# Designing a nanobody against a rhodanese-like domain

The target was a rhodanese-like domain-containing protein from a bacterium of the candidate phyla.

Target sequence: MPHSRSKFTFMTPPQHLDSLDPETFFAWQHKLEGIVIDVRSPLETAQGTLTKDTLEFNLYDPLFTSKIKTLDPTKHYFLYCATGNRSKAAKQLMSALGCTFVVDLQGGIVRARSEGF

Starting nanobody, numbered sequentially along the chain: QVQLVESGGGLVQAGGTLKLSCAASGSSLRVALMAWYRQAPGKQRELVASIKSNDRIRYADSVKGRFTISKDNAENTLYLRMNSLKPEDTAVYYCKALVDLSRGFESYWGQGTQVTVSS

Co-folded model of the target and the binder:
Amino acid sequence: MPHSRSKFTFMTPPQHLDSLDPETFFAWQHKLEGIVIDVRSPLETAQGTLTKDTLEFNLYDPLFTSKIKTLDPTKHYFLYCATGNRSKAAKQLMSALGCTFVVDLQGGIVRARSEGF
Amino acid sequence: QVQLVESGGGLVQAGGTLKLSCAASGSSLRVALMAWYRQAPGKQRELVASIKSNDRIRYADSVKGRFTISKDNAENTLYLRMNSLKPEDTAVYYCKALVDLSRGFESYWGQGTQVTVSS
């Protein structure tokens, strides 16, 4: 029979270009005071974003790259989209443009909401 | 070390009510999130309900309107009141706490309490 102890896992700090499950994303966004970027379309973001202070940078906006270049590249950036594919692409582009800490949300806002975040 | 102990499970007829408790012990805790999960035989563990340190609550769609999560900060206890229970609610119910530490986070799980709903 299994004996009772609370099981635990230690959650280490994420690294640049990591893809994070919702729990890790939520925890470290709060702890690092990370800047959240929603890369979905305006129609999607009008339905709601993860936080009140979420930046809304549509990946398919022709001005996306220009908007990224206005950011402080030394800040911590936490990207998401609906299901994770767009934010993974945006993460790579932001890194190529000089951002030093960019992570994305596995499964996007859809998964995060289903897991209680 | 943090320890989570669930209680309040048991056998109940469909339509019945149970209240689960999860007592957290060990030390002063900076808890970012507490949650109830459940796992039925052969299924993945799934969220039932969560409550963040800012008191924001989320429920799985399958339990909305029937289950209520709450916490008592003075006693470090998380509750789940389950009304209108269905056979589909049969599962082991687990308490989870995400604890904020200086160098990161630790995620703690209780050992679970069985809930069985008979038709």

Every structure and binding effect described here was predicted by computation, and none was measured.

## CDR3 along the target's strand and helix

The first variant, G104W in CDR3, was predicted to be damaging relative to the starting design. Glycine had only grazed the target's F10, M11, W28 and K31, and with tryptophan there the model could not place the nanobody reliably. Those hydrophobic neighbors probably left too little room for an indole ring, or the loop needed glycine's backbone freedom.

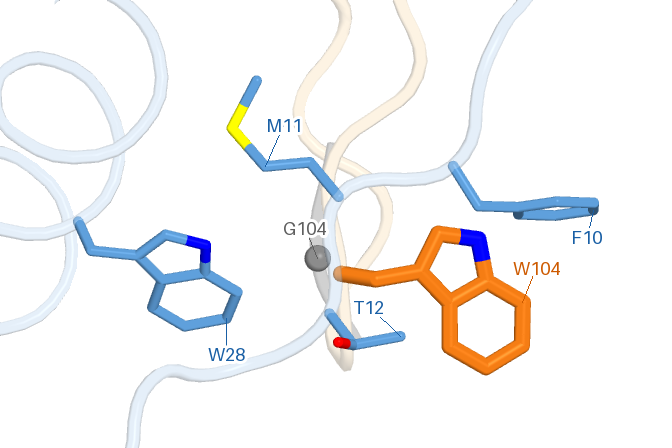
G104W near target F10, M11, T12 and W28, with the old side chain in gray, the new one in orange and target residues in blue. Here and below, any dashes link polar atoms that lie close in one sampled model; the text goes by what most predictions agree on, which may be fewer bonds.

S102K, in the same loop, was predicted to be tolerated, with no real gain or loss. Serine and lysine both just brushed the target's K31, so the added charge probably had little to act on. The binder's L47 and Y108 picked up contacts with target G116 and S6, but the starting design stayed.

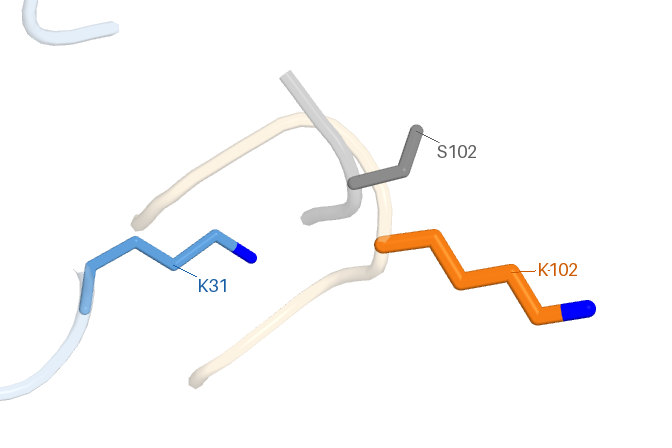
S102K beside target K31.

Y108R, at the end of CDR3, came out level in the prediction and was not kept. Arginine lay against the target's F8 as tyrosine had, and binder L47 again reached target G116. Arginine's flat guanidinium group and long stem can both rest on an aromatic ring, which may explain the even trade.

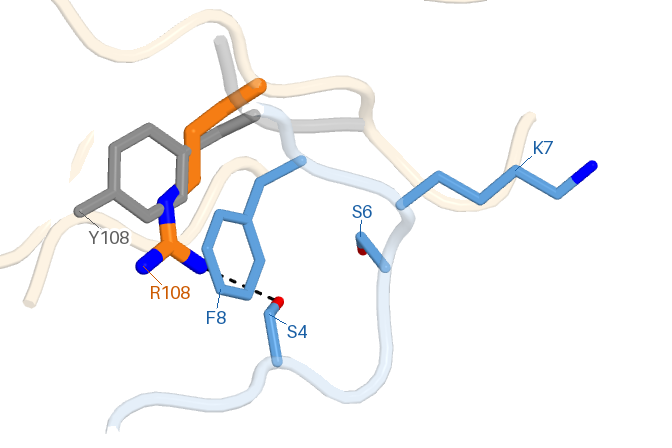
Y108R with target S4, S6, K7 and F8.

F105P, also in CDR3, came out far ahead in the prediction and became the best design so far. Phenylalanine had touched the target's M11, A27, W28 and K31, and its backbone had hydrogen-bonded to that of M11. Proline, which has no backbone NH, lost M11 but kept the helix contacts.

Elsewhere, binder A32 met target H30, binder L33 met target F26, and binder K52 bonded to the backbone of target F117, while the salt bridge from binder D100 to target K31 disappeared. A compact, rigid ring may have shaped the loop so that the other CDRs sat closer.

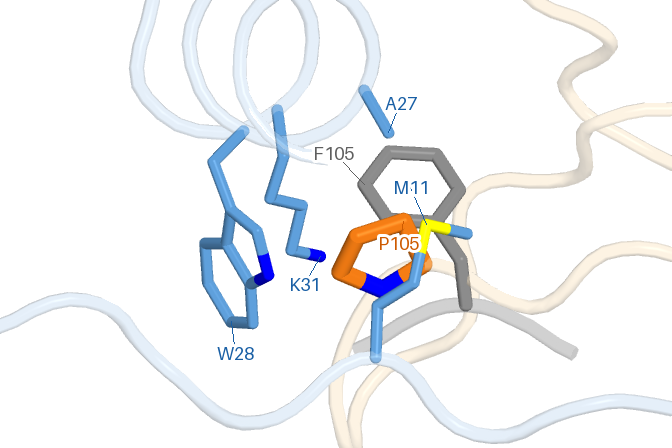
F105P with target M11, A27, W28 and K31.

## CDR2 and the neighboring loops

Combining R56S in CDR2 with P105W was expected to reduce affinity sharply, and no dependable complex emerged. R56 had touched the target's T51 and hydrogen-bonded to the backbone of T49 and L50, probably beyond a serine's reach. Tryptophan put a bulky ring where proline had fitted against the helix. Either mutation could have been responsible.

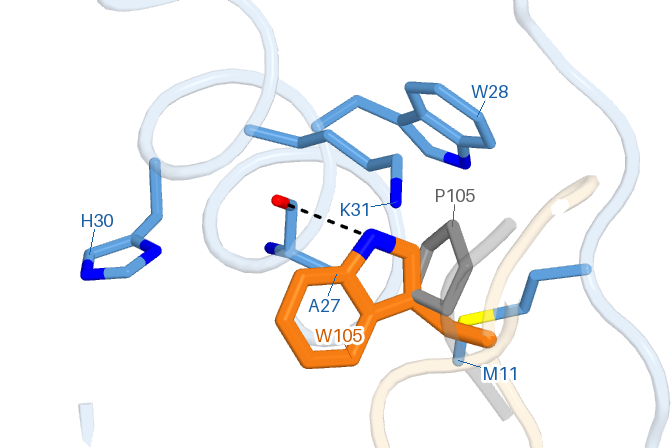
P105W with target M11, A27, W28, H30 and K31.

The CDR2 pair S50D and K52S fell far behind in the prediction. S50 had sat against the target's G116 and bonded to its backbone, while K52 had lain across target F26 and F117 and bonded to the F117 backbone. The variant had no credible binding position. Aspartate may have been a poor partner for backbone oxygens, and serine was probably too short to cover the rings, but the two effects were not separated.

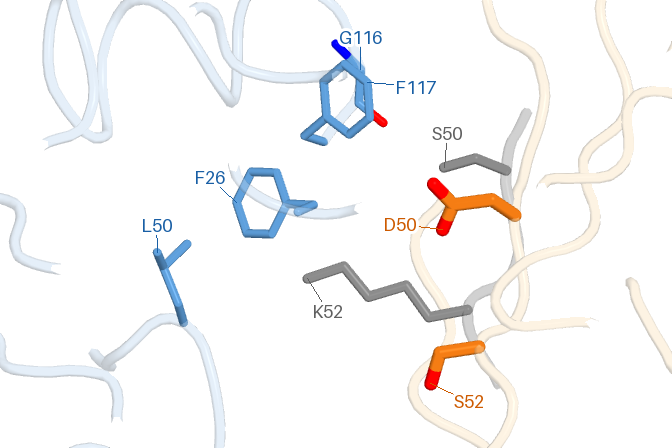
K52S and S50D with target F26, L50, G116 and F117.

A32T in CDR1 together with R58N in CDR2 was predicted to be advantageous, and both were carried forward. Threonine kept alanine's contacts with the target's F26 and H30. R58 had pressed its positive charge close to target R113, whereas asparagine touched only G116. The salt bridge from binder D100 to target K31 also returned, and a few CDR2 contacts were lost.

Relief of charge repulsion is a plausible reason, though an incomplete one, since the binder's K52 and R56 now lay near R113. Neither mutation was tested alone.

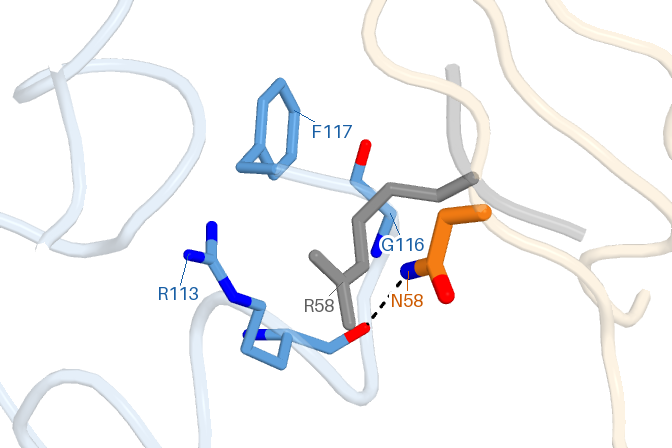
R58N with target R113, G116 and F117.

## The contact residues of CDR3

With L98N and L101W in CDR3, the prediction was severely damaging and the complex became uncertain. L98 had made hydrophobic contact with the target's M11 and F26, a setting likely to suit a polar amide poorly. L101 had bonded to target K31 through its backbone, which tryptophan could do in principle, though its bulk may have disturbed the loop. The loss could not be assigned to one position.

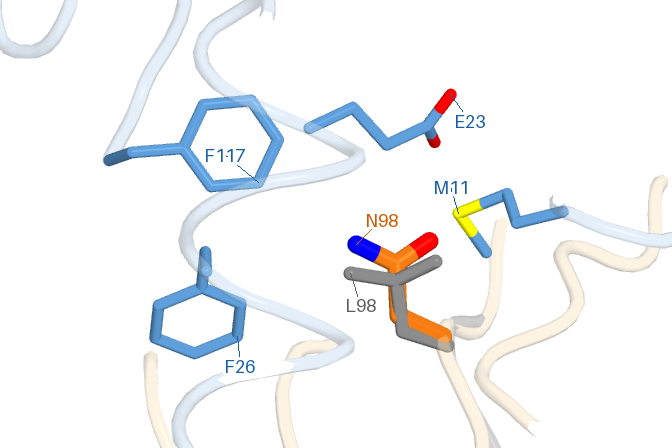
L98N, laid onto the earlier design's pose, with target M11, E23, F26 and F117.

K96N plus S107H, at the two ends of CDR3, was expected to reduce affinity greatly. K96 had formed a salt bridge with the target's E23, and S107 had paired backbone to backbone with target T9. The model found no convincing arrangement for this variant. Asparagine removed the charge that complemented E23, and histidine may have crowded the strand pairing, so either could explain the result.

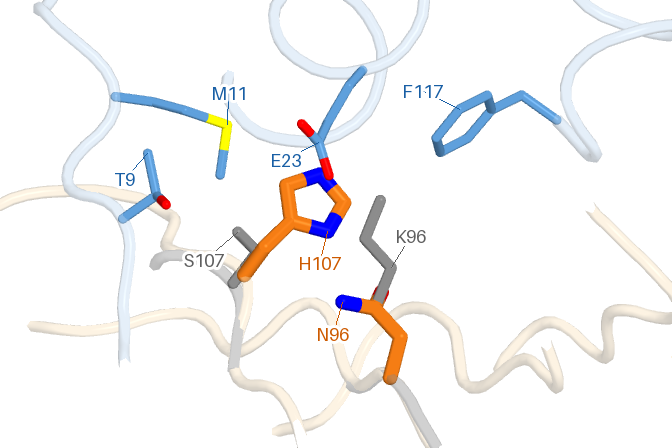
S107H and K96N, laid onto the earlier design's pose, with target T9, M11, E23 and F117.

## The aromatic patch and the edges of CDR3

L33Y in CDR1, made with P105V, came out behind the best design so far in the prediction. Leucine had touched both F26 and F117 of the target, but tyrosine reached only F117. Valine kept proline's helix contacts and restored the contact and backbone bond with target M11. Meanwhile binder D100 and S102 lost their links to target K31, and binder W109 lost its bond to target S6.

Recovering the M11 bond was therefore not enough. The lost F26 contact or a less rigid CDR3 may have outweighed it.

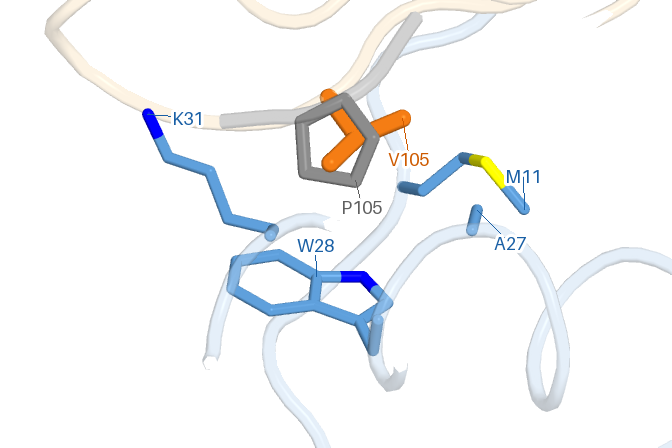
P105V with target M11, A27, W28 and K31.

On its own, S50Y in CDR2 was predicted to be highly damaging, leaving no trustworthy model of the complex. Serine had fitted against the target's G116 and hydrogen-bonded to its backbone. Tyrosine also has a hydroxyl, but carries it much farther out on a large ring. Together with the earlier aspartate variant, this suggested a tight site suited to a small, neutral side chain.

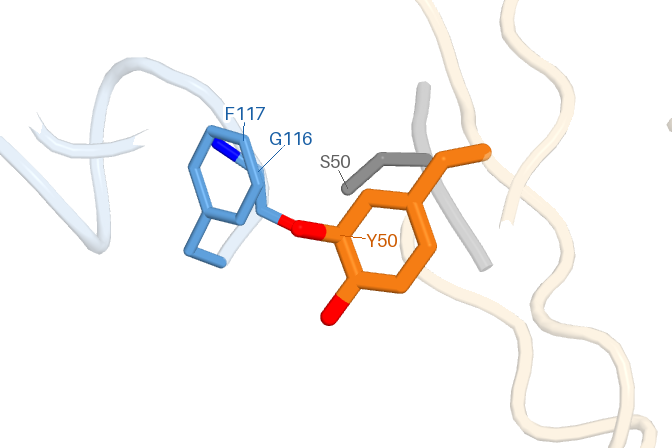
S50Y with target G116 and F117.

L29F in CDR1 and S107T in CDR3 were together predicted to be tolerated, without an advantage, and were left out. Neither residue at position 29 touched the target consistently. Threonine preserved the backbone pairing with target T9, as might be expected of a small residue comfortable in strands. Binder K52 regained contact with target F117, to no evident benefit.

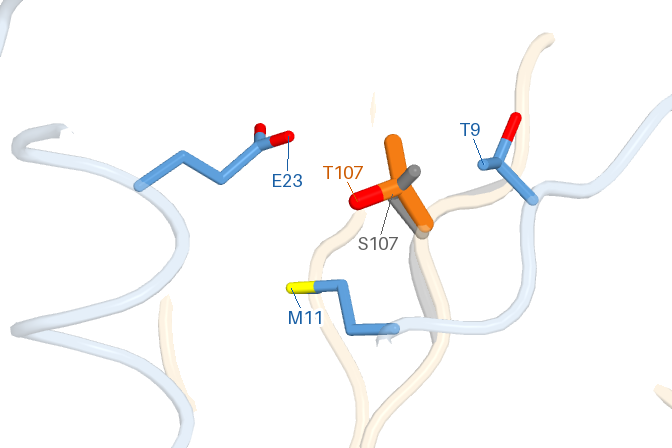
S107T with target T9, M11 and E23.

T32W in CDR1 was expected to reduce affinity. Tryptophan retained threonine's contacts with the target's F26 and H30 and added A27 and F117. However, the binder's L33, K52 and L98 all lost contact with F26, although K52 gained F117. The large ring seemed to win its own contacts by displacing its neighbors.

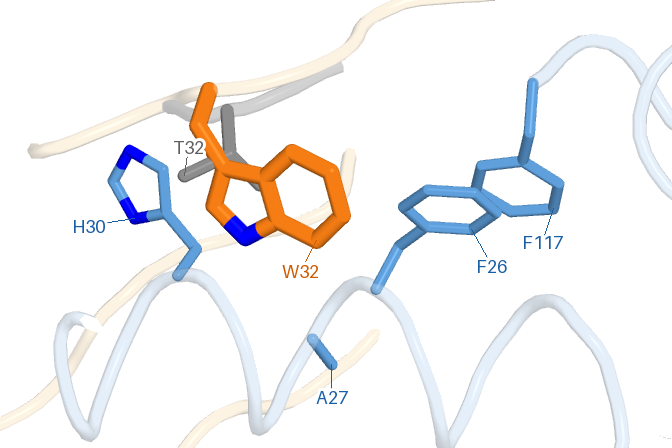
T32W with target F26, A27, H30 and F117.

In CDR3, G104A came out behind in the prediction. Glycine had been in marginal contact with the target's W28 and K31, while alanine rested against F10 and W28, and binder Y108 reached target S6. These added contacts did not explain the loss. Since tryptophan had also fared poorly here, the loop may have needed a backbone shape that glycine adopts most easily.

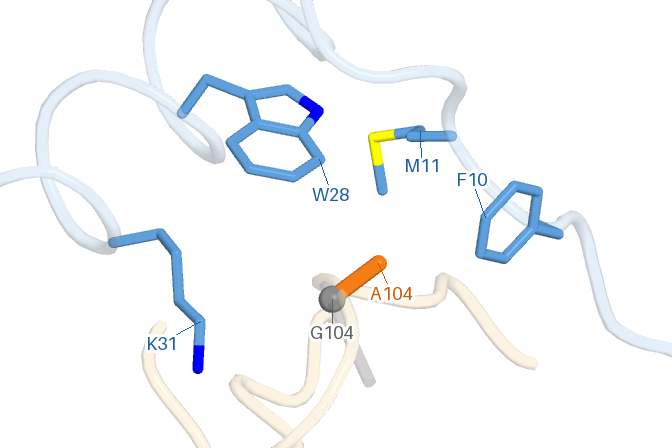
G104A with target F10, M11, W28 and K31.

## Around the target's C-terminus and the tip of CDR3

The pairing of L33F in CDR1 with R56Y in CDR2 was expected to enhance affinity, making it the new best design so far. Phenylalanine kept leucine's contacts with the target's F26 and F117 and added G116. Unlike the earlier tyrosine, it brought no hydroxyl into this aromatic patch. At position 56, an arginine lying against the like-charged target R113 gave way to a tyrosine that both touched R113 and hydrogen-bonded to it. Both changes made chemical sense, but their shares of the gain were unknown.

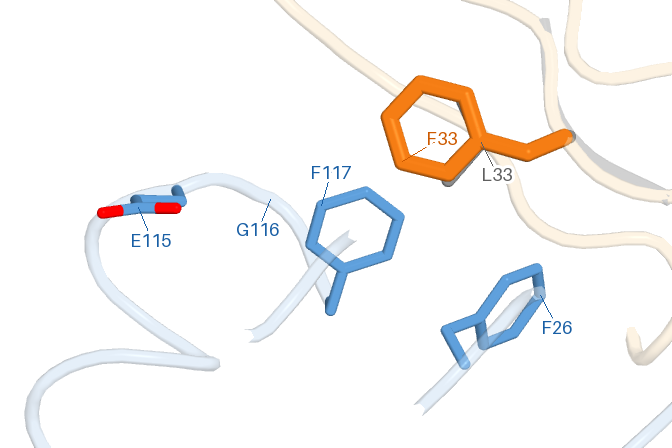
L33F with target F26, E115, G116 and F117.

K52R in CDR2 was predicted to be neutral and was not adopted. Arginine covered the target's F26 and F117 as lysine had and remained near the positive R113. Its hydrogen bond went to the backbone of target L50 instead of F117. Either long, basic side chain appeared able to do this job.

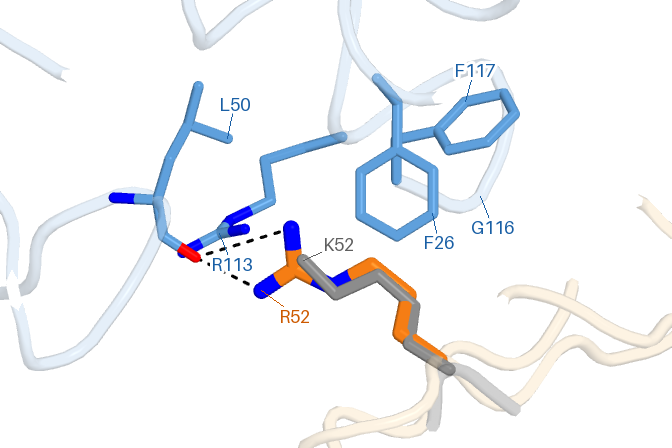
K52R with target F26, L50, R113, G116 and F117.

N54D in CDR2 with R103T in CDR3 came out ahead in the prediction, and both were kept. N54 had only skimmed the target's L50, and aspartate made no consistent contact. R103 had lightly touched target F8 and F10, and threonine just grazed F10. These contacts did not account for the gain. Lower positive charge near a site bearing several lysines and arginines was one possible reason.

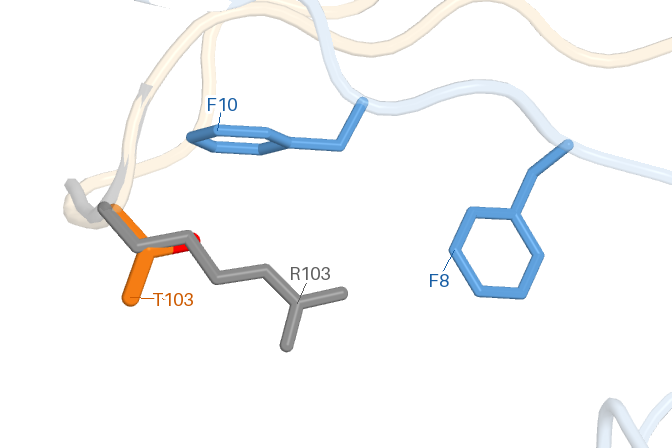
R103T with target F8 and F10.

## The complete interface

That variant was the best overall, far ahead of the start in the prediction and with a confidently modelled interface. It carried A32T, L33F, N54D, R56Y, R58N, R103T and F105P.

Final nanobody: QVQLVESGGGLVQAGGTLKLSCAASGSSLRVTFMAWYRQAPGKQRELVASIKSDDYINYADSVKGRFTISKDNAENTLYLRMNSLKPEDTAVYYCKALVDLSTGPESYWGQGTQVTVSS

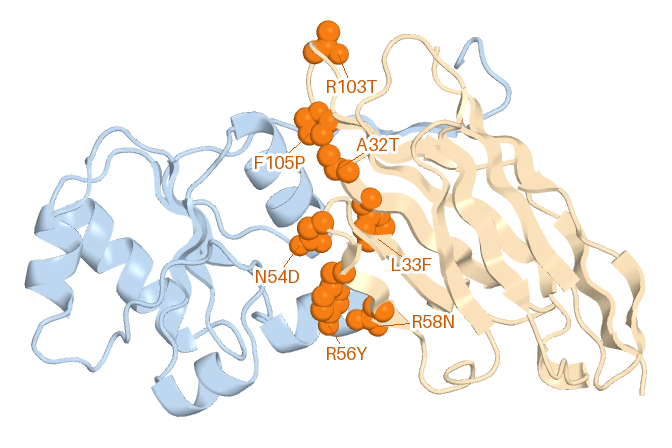
The whole final complex, with the target in pale blue, the binder in pale orange and side chains that differ from the start as orange spheres.

The predictions favored a binder that shared the target's F26 and F117 among several side chains: phenylalanine at 33, lysine or arginine at 52 and leucine at 98. Beside them, a modest residue such as threonine suited position 32, and a small serine at 50 reached the backbone of target G116. Near target R113, the favored designs had neutral hydrogen-bonding residues, Y56 and N58, in place of arginines, although each arrived with another mutation.

In CDR3, the clearest preferences were glycine at 104 and proline at 105, against the target's A27, W28 and K31. The best design also kept salt bridges from binder K96 to target E23 and from binder D100 to target K31. Serine or threonine at 107 paired with the target's strand at T9, while positions 102 and 108 accepted the basic residues tried.

The predictions argued against bulk at 32 and 50 and against replacing G104. More tentatively, since those mutations came in pairs, they disfavored a polar residue at 98, loss of the charge at 96, and large rings at 101 and 107. Extra contacts from one side chain were a poor guide when they cost its neighbors theirs.